Student: Which surface does this minibinder cover on its target, the DUF2293 domain-containing protein from Pseudovibrio?

Target: MATKRQRDMATALATLLPHVPYADAQDIKEMANAHHLRHLPPAISLKLCALTHVRHNYTDYDTLMDEGMDRDAARYCVLPEMLDVLDQWGMLITEDELMTDKGQEPLAPNKSC

Starting binder: QEEEEEEEEEEIERWLAFAIRLAANNGMSFADALKQIIEQAEESGASPDTIQSLIEPLEFILD

Here is the predicted structure of the unmutated complex.
Amino acid sequence: MATKRQRDMATALATLLPHVPYADAQDIKEMANAHHLRHLPPAISLKLCALTHVRHNYTDYDTLMDEGMDRDAARYCVLPEMLDVLDQWGMLITEDELMTDKGQEPLAPNKSC
Amino acid sequence: QEEEEEEEEEEIERWLAFAIRLAANNGMSFADALKQIIEQAEESGASPDTIQSLIEPLEFILD
């Protein structure tokens, strides 16, 4: 029987990444359920894990780091590749949001909430 | 003892919620906001276990 967090995680994943491939979705969920992320709301942890997953698995980020590139430069360098993948997966994120690395806070519908 | 663990987890969740709000309100990265929140928690006398629980997600983000 699924726990509340597992149900919230599944709901948040379907909302955040409606077109993510199944294997990637499973990897992202597993990462978001790690004990070091257990205190974050499911939507926040999934967004962080999705970005980490794409950066390491769908860009040259790890290769750039192994070659000695500065980490901030490498993170900047792979942003267009990340945006392309995340857009294909249906994540509503802008290049500006990726460039600022805001921790993927949900876009608030209004600021009074 | 179970009450102490629940109170600590609630405290950790409050600090993390504050970091999330700080990042959103100031247009800063969550990592930078979390660094500031960790400093504030240390200044406020938060337990070492609480501080470590805030550091773990920061290390994940910076990886």

Tutor: Its three helices cover a largely nonpolar patch that includes the target's Met31, His36, Leu37, Ile44 and Leu48, along with a loop carrying His39, Leu40 and Pro41. All structures and binding outcomes here are computed, with no experiment behind them.

Student: The binder's last residue, Asp63, grazes the target's His56, Tyr61 and Arg75. Is the Asp63→Ser mutant a weaker or stronger partner?

Tutor: Stronger, the prediction says, so it is carried forward. Serine grazes the same residues, which leaves the gain without a clear explanation, although the binder's Phe60 now also rests against the target's Leu48.

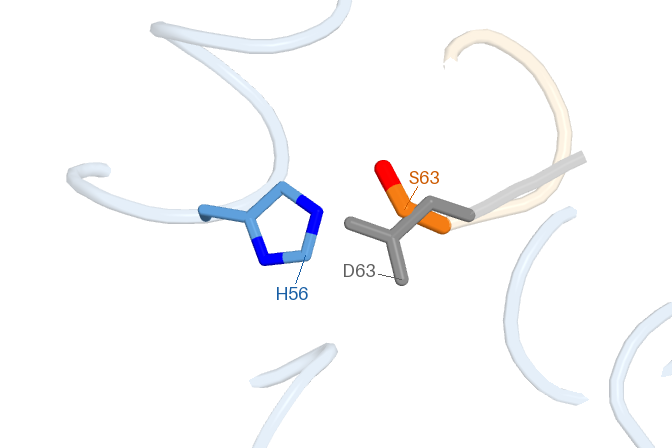
Asp63→Ser is shown near the target's His56, with the old side chain gray, the new one orange and target residues blue. Only one of the repeated predictions is pictured each time, with dashes for its possible hydrogen bonds; some don't hold up in repeat predictions, and the text doesn't count them.

Student: The binder's Glu13 lies against the target's His39, and its Glu56 against the target's His36. Does Glu13→Arg/Glu56→Asp make a stronger partner than the best design so far?

Tutor: Yes, a stronger predicted partner, and both changes stay. Arg13 still meets His39, while the shorter Asp56 only brushes His36. Arginine may ease repulsion within a very acidic helix, but neither change can be credited separately.

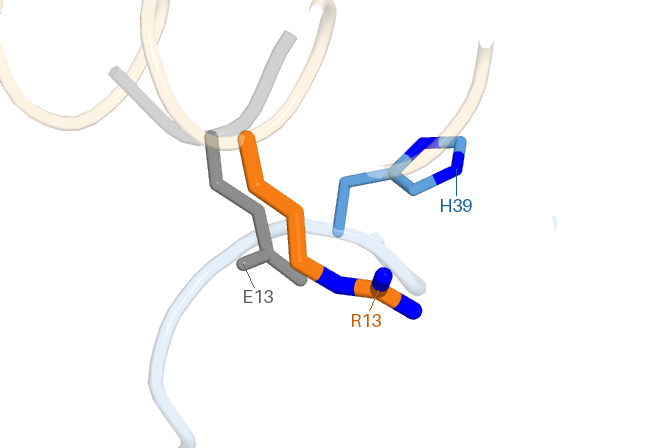
Glu13→Arg is shown beside the target's His39.

Student: The binder's Ile20, in the first helix, leans on the target's Pro41. Is binding worse or better with Ile20→Val?

Tutor: Worse, as modelled. Valine contacts the target's Ile44 instead. Being one carbon smaller, it probably cannot fill the space beside the proline as well.

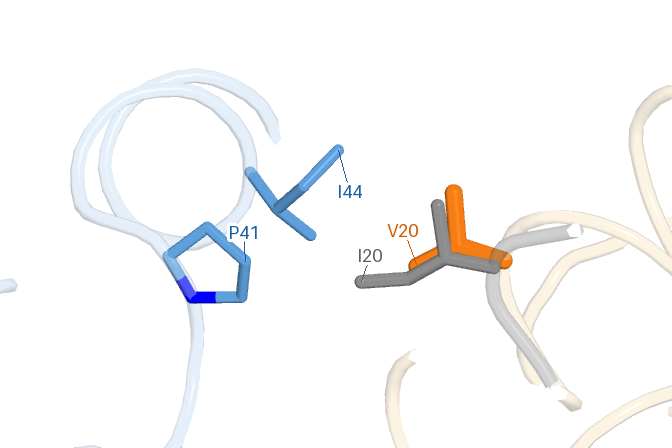
Ile20→Val is shown with the target's Pro41 and Ile44.

Student: The binder's Arg13 rests on the target's His39, while its Ile61 touches the target's Leu48 and hydrogen-bonds through its backbone to Arg75. Does Arg13→Trp/Ile61→Ala help or hurt?

Tutor: It hurts predicted binding badly, and no reliable bound arrangement emerges. A bulky ring might crowd the target's loop, or alanine might give up useful packing. This mutant alone cannot distinguish the two.

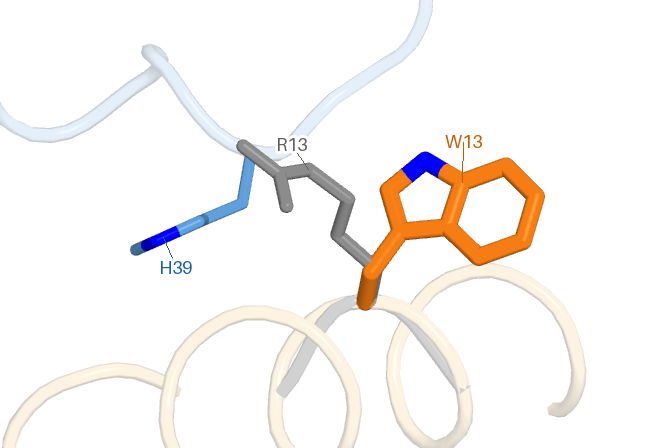
Arg13→Trp is laid onto the earlier design's pose, beside the target's His39.

Student: The binder's Lys35 has no lasting target contact, whereas its Phe60 nestles among the target's Met31, His36, Leu37, Leu48, Cys49 and Thr52. Could Lys35→Ala/Phe60→Ser boost binding?

Tutor: No, predicted binding falls sharply, and the binder cannot be placed with confidence. I suspect that small, polar serine leaves the ring's greasy pocket empty, though the lysine change could contribute.

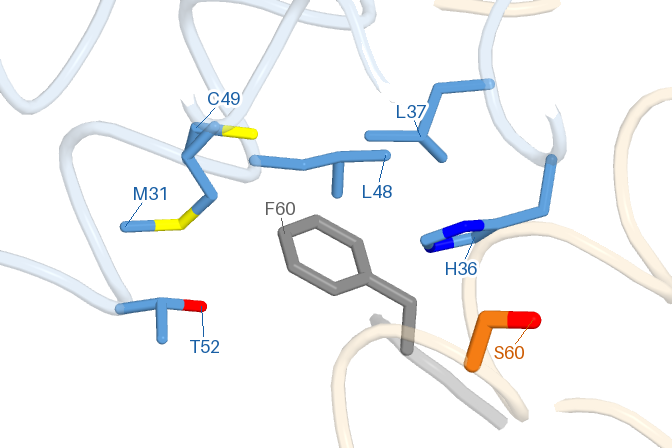
Phe60→Ser is shown among the target's Met31, His36, Leu37, Leu48, Cys49 and Thr52.

Student: The binder's Glu4, early in the first helix, makes no consistent contact. Is the Glu4→Gln mutant a weaker or stronger partner?

Tutor: Apparently neither, going by the prediction, so glutamate stays. Glutamine also keeps clear of the target, and this charge seems to matter little.

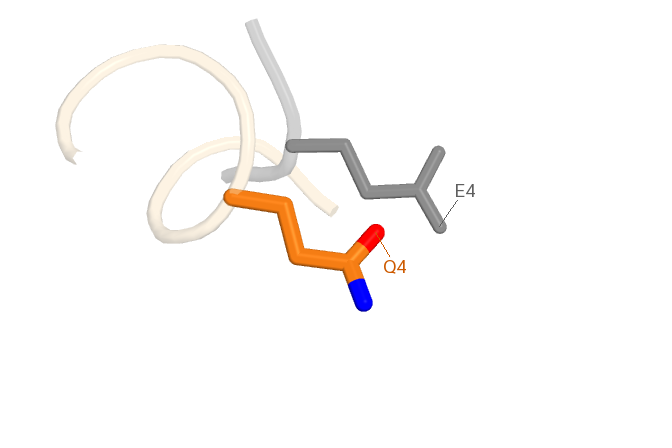
Glu4→Gln is shown with no target residue close enough to draw.

Student: The backbone of the binder's Leu62 hydrogen-bonds to the target's Arg71 and Arg75. Does Leu62→Met give a stronger partner than the best design so far?

Tutor: No, an equivalent one in the model, and leucine stays. Methionine keeps only the bond to Arg71. Since the contact runs through the backbone, a similar side chain may make little difference.

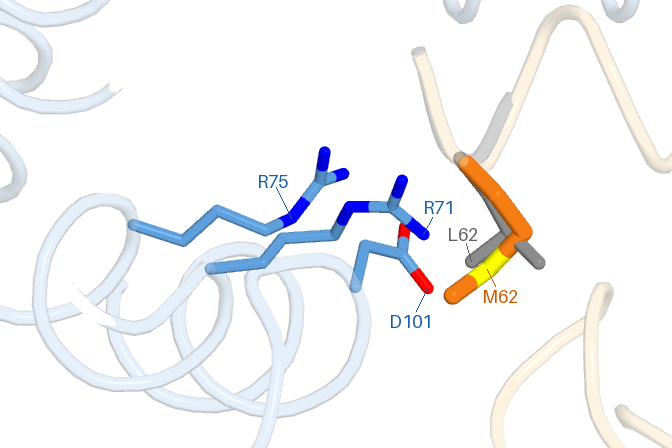
Leu62→Met is shown with the target's Arg71, Arg75 and Asp101.

Student: Back to the binder's Phe60, which reaches from the third helix into that pocket. Is binding worse or better with Phe60→Ile?

Tutor: Worse, by the prediction. Isoleucine reaches only the target's His36, and a new backbone hydrogen bond from the binder's Ser63 to the target's His56 does not compensate. The pocket seems to need the ring's size and shape as well as a nonpolar surface.

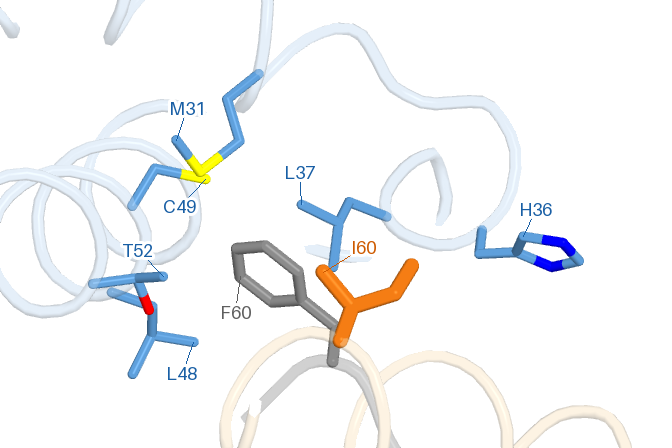
Phe60→Ile is shown among the target's Met31, His36, Leu37, Leu48, Cys49 and Thr52.

Student: The binder's Arg13 and Leu16 both touch the target's His39, and Leu16 also meets the target's Leu40. Does Arg13→Leu/Leu16→Gln help or hurt?

Tutor: It hurts greatly in the prediction, leaving no trustworthy pose. Polar glutamine may be a poor neighbour for Leu40, but losing the arginine could matter too.

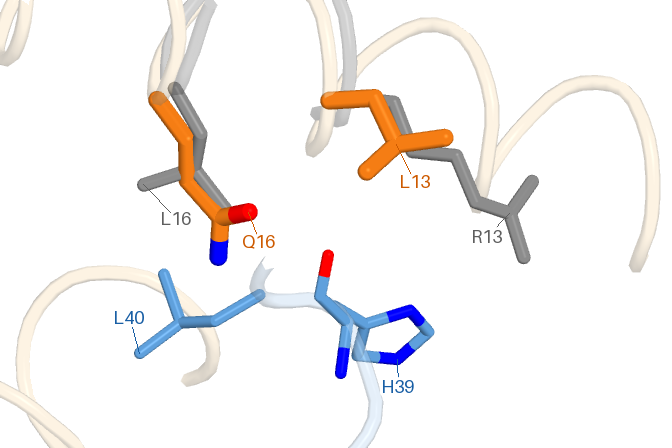
Arg13→Leu/Leu16→Gln is shown with the target's His39 and Leu40.

Student: The binder's Phe30, in the second helix, presses against the target's Leu40 and Leu48. Could Phe30→Ile boost binding?

Tutor: No, predicted binding stays level, so phenylalanine remains. Isoleucine only skims Leu48, while the binder's Ile20 picks up the target's Ile44, perhaps offsetting the loss. An aromatic ring seems optional here.

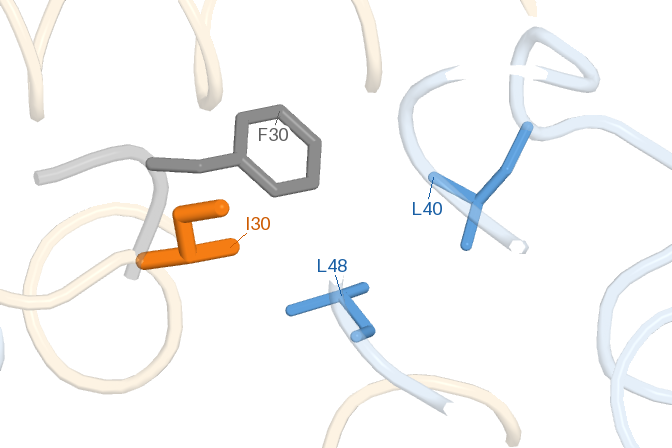
Phe30→Ile is shown with the target's Leu40 and Leu48.

Student: Against those same leucines, is the Phe30→Ala mutant a weaker or stronger partner?

Tutor: Much weaker, the model suggests, with no dependable placement on the target. Isoleucine is tolerated and alanine is not, so the position probably needs nonpolar bulk, either to cover the leucines or to support the binder's own fold.

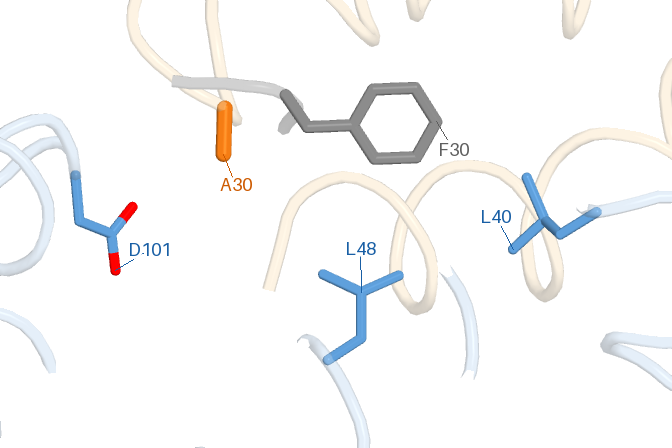
Phe30→Ala is laid onto the earlier design's pose, with the target's Leu40, Leu48 and Asp101.

Student: The binder's Glu9 touches the target's His39, and its Phe30 still covers the leucines. Does Glu9→Asp/Phe30→Gly give a stronger partner than the best design so far?

Tutor: No, a far weaker one by prediction, again without a convincing pose. Glycine removes the side chain and tends to loosen helices. The alanine result makes it the likelier cause, though aspartate's part is not isolated.

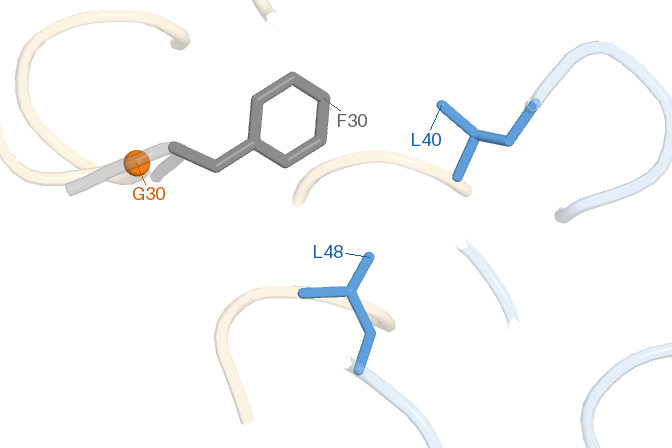
Phe30→Gly is laid onto the earlier design's pose, with the target's Leu40 and Leu48.

Student: The binder's Ile61 has its side chain on the target's Leu48 and its backbone bonded to Arg75. Is binding worse or better with Ile61→Ala alone?

Tutor: Better, as computed, and this becomes the best design so far. Alanine gives up Leu48 but keeps the backbone bond. The binder's Ile20 gains the target's Ile44, and its Ser29 now touches the target's Glu97 and hydrogen-bonds to the backbone of Met99. A smaller side chain may let the binder settle more snugly. This also points to tryptophan, alone or in combination, as the trouble in Arg13→Trp/Ile61→Ala.

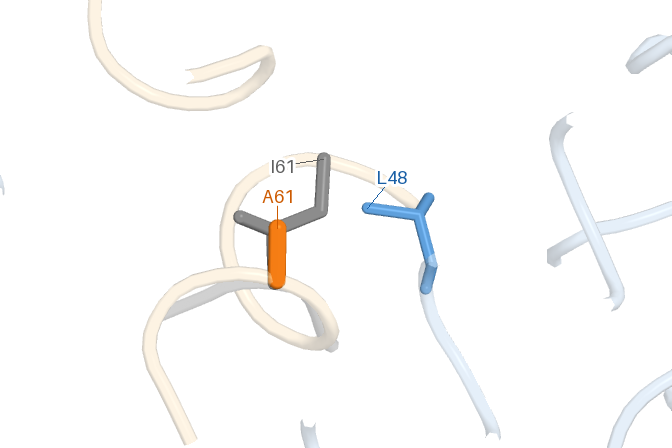
Ile61→Ala is shown beside the target's Leu48.

Student: The binder's Glu8, in the first helix, has no regular partner on the target. Does Glu8→Asp help or hurt?

Tutor: It hurts predicted binding. Aspartate has no regular partner either, so the contacts don't explain it. Its lower helix propensity is one possibility.

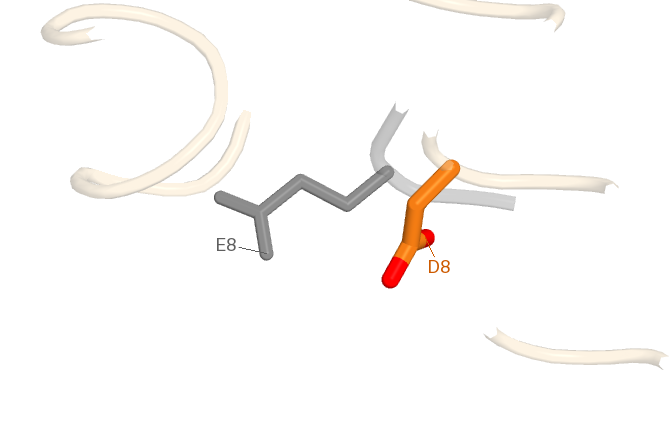
Glu8→Asp is shown with no target residue near enough to draw.

Student: The binder's Leu16 lies on the target's His39 and Leu40, and the backbones of its Asn26 and Ala61 bond to the target's Lys102 and Arg75, respectively. Its loop residue Ser29 engages the target's Asp96, Glu97 and Met99. Could Leu16→Met/Asn26→Ser/Ser29→Ala/Ala61→Leu boost binding?

Tutor: No, predicted binding drops steeply, and the pose shifts. Met16 keeps leucine's contacts and Leu61 adds the target's Leu48, but Ser26 lets go, and Ala29 merely brushes the target's Thr100, Asp101 and Gln104. The binder's Asp32 also loses Thr100 and Asp101. Its Glu9 gains a salt bridge to the target's Arg38 and a hydrogen bond to His39, without making up the difference. Lost hydrogen bonds around the binder's loop are a plausible cause, though no single change can be blamed.

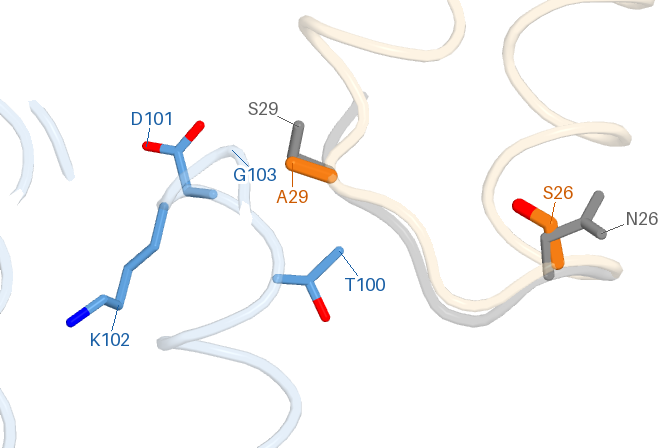
Asn26→Ser/Ser29→Ala is shown with the old binder laid onto the new pose, near the target's Thr100, Asp101, Lys102 and Gly103.

Student: The binder's Glu9 rests on the target's His39, while its Glu42, Thr50 and Ile55 make no lasting contact. Is the Glu9→Asp/Glu42→Lys/Thr50→Val/Ile55→Thr mutant a weaker or stronger partner?

Tutor: Stronger, it appears from the model, and all four changes are kept. Asp9 still touches His39, the other three remain off the interface, and the binder's Leu62 gains the target's Thr100. The contacts don't reveal which change helps. Aspartate is evidently tolerated here, which strengthens the case against glycine in Glu9→Asp/Phe30→Gly.

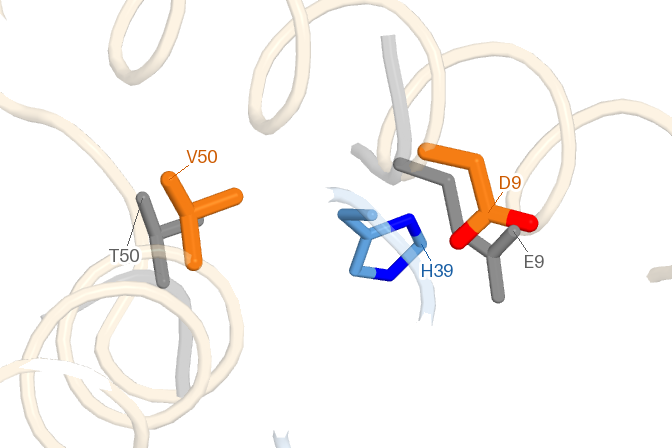
Glu9→Asp/Thr50→Val is shown with the target's His39.

Student: The binder's Gln36, in the second helix, has no stable target contact. Does Gln36→Glu give a stronger partner than the best design so far?

Tutor: No, the predicted binding is equivalent, so glutamine stays. Glutamate also finds no partner. The binder's Leu62 loses the target's Thr100, which suggests that this contact counts for little.

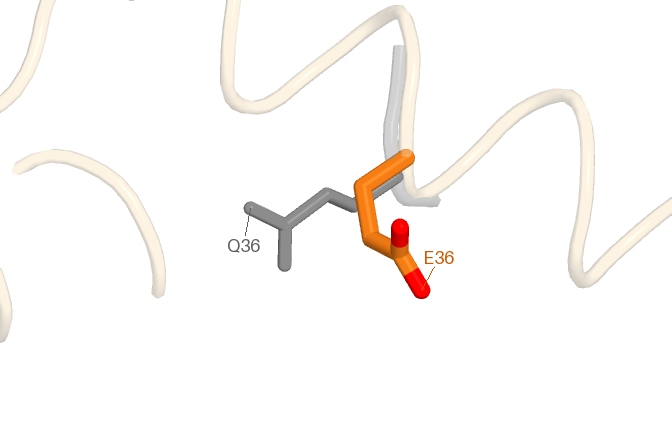
Gln36→Glu is shown with no target residue within drawing range.

Student: Which design is best overall?

Tutor: The one carrying Glu9→Asp/Glu13→Arg/Glu42→Lys/Thr50→Val/Ile55→Thr/Glu56→Asp/Ile61→Ala/Asp63→Ser. It is predicted to bind far better than the starting design, with a confidently modelled interface.

Its sequence: QEEEEEEEDEEIRRWLAFAIRLAANNGMSFADALKQIIEQAKESGASPDVIQSLTDPLEFALS

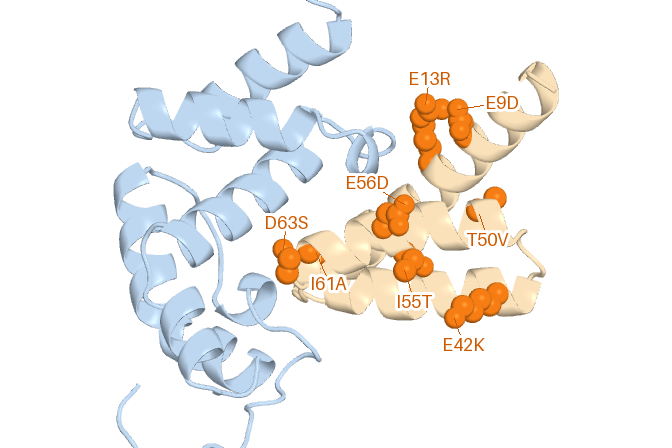
The whole final complex is shown with the target pale blue, the binder pale orange and the side chains that differ from the start as orange spheres.

Student: So what does this target want from a binder?

Tutor: The predictions favor a nonpolar core. That means phenylalanine at binder position 60, filling the pocket around the target's Met31, Leu37 and Cys49, and a bulky residue such as phenylalanine or isoleucine at binder position 30, by the target's Leu48. At binder position 20, facing the target's Pro41 and Ile44, isoleucine beats valine. More bulk is not always favored, since alanine beats isoleucine at binder position 61.

Around that core, the best model sets the binder's Asp9, Ile12, Arg13 and Leu16 against the target's His39. The binder's Ser29 and Asp32 hydrogen-bond to the target's backbone between Asp96 and Lys102, and its Lys35 forms a salt bridge with the target's Asp101. The backbone at binder positions 61 and 62 engages the target's Arg75, with 62 also reaching Arg71.

The predictions argue against shrinking binder positions 20 and 60, a tiny residue at 30, and aspartate at 8, even though that position lies off the interface. Less certainly, because the changes come in groups, they also discourage tryptophan at 13, replacing Arg13 and Leu16 together, and disturbing the hydrogen bonds around the binder's Asn26 and Ser29.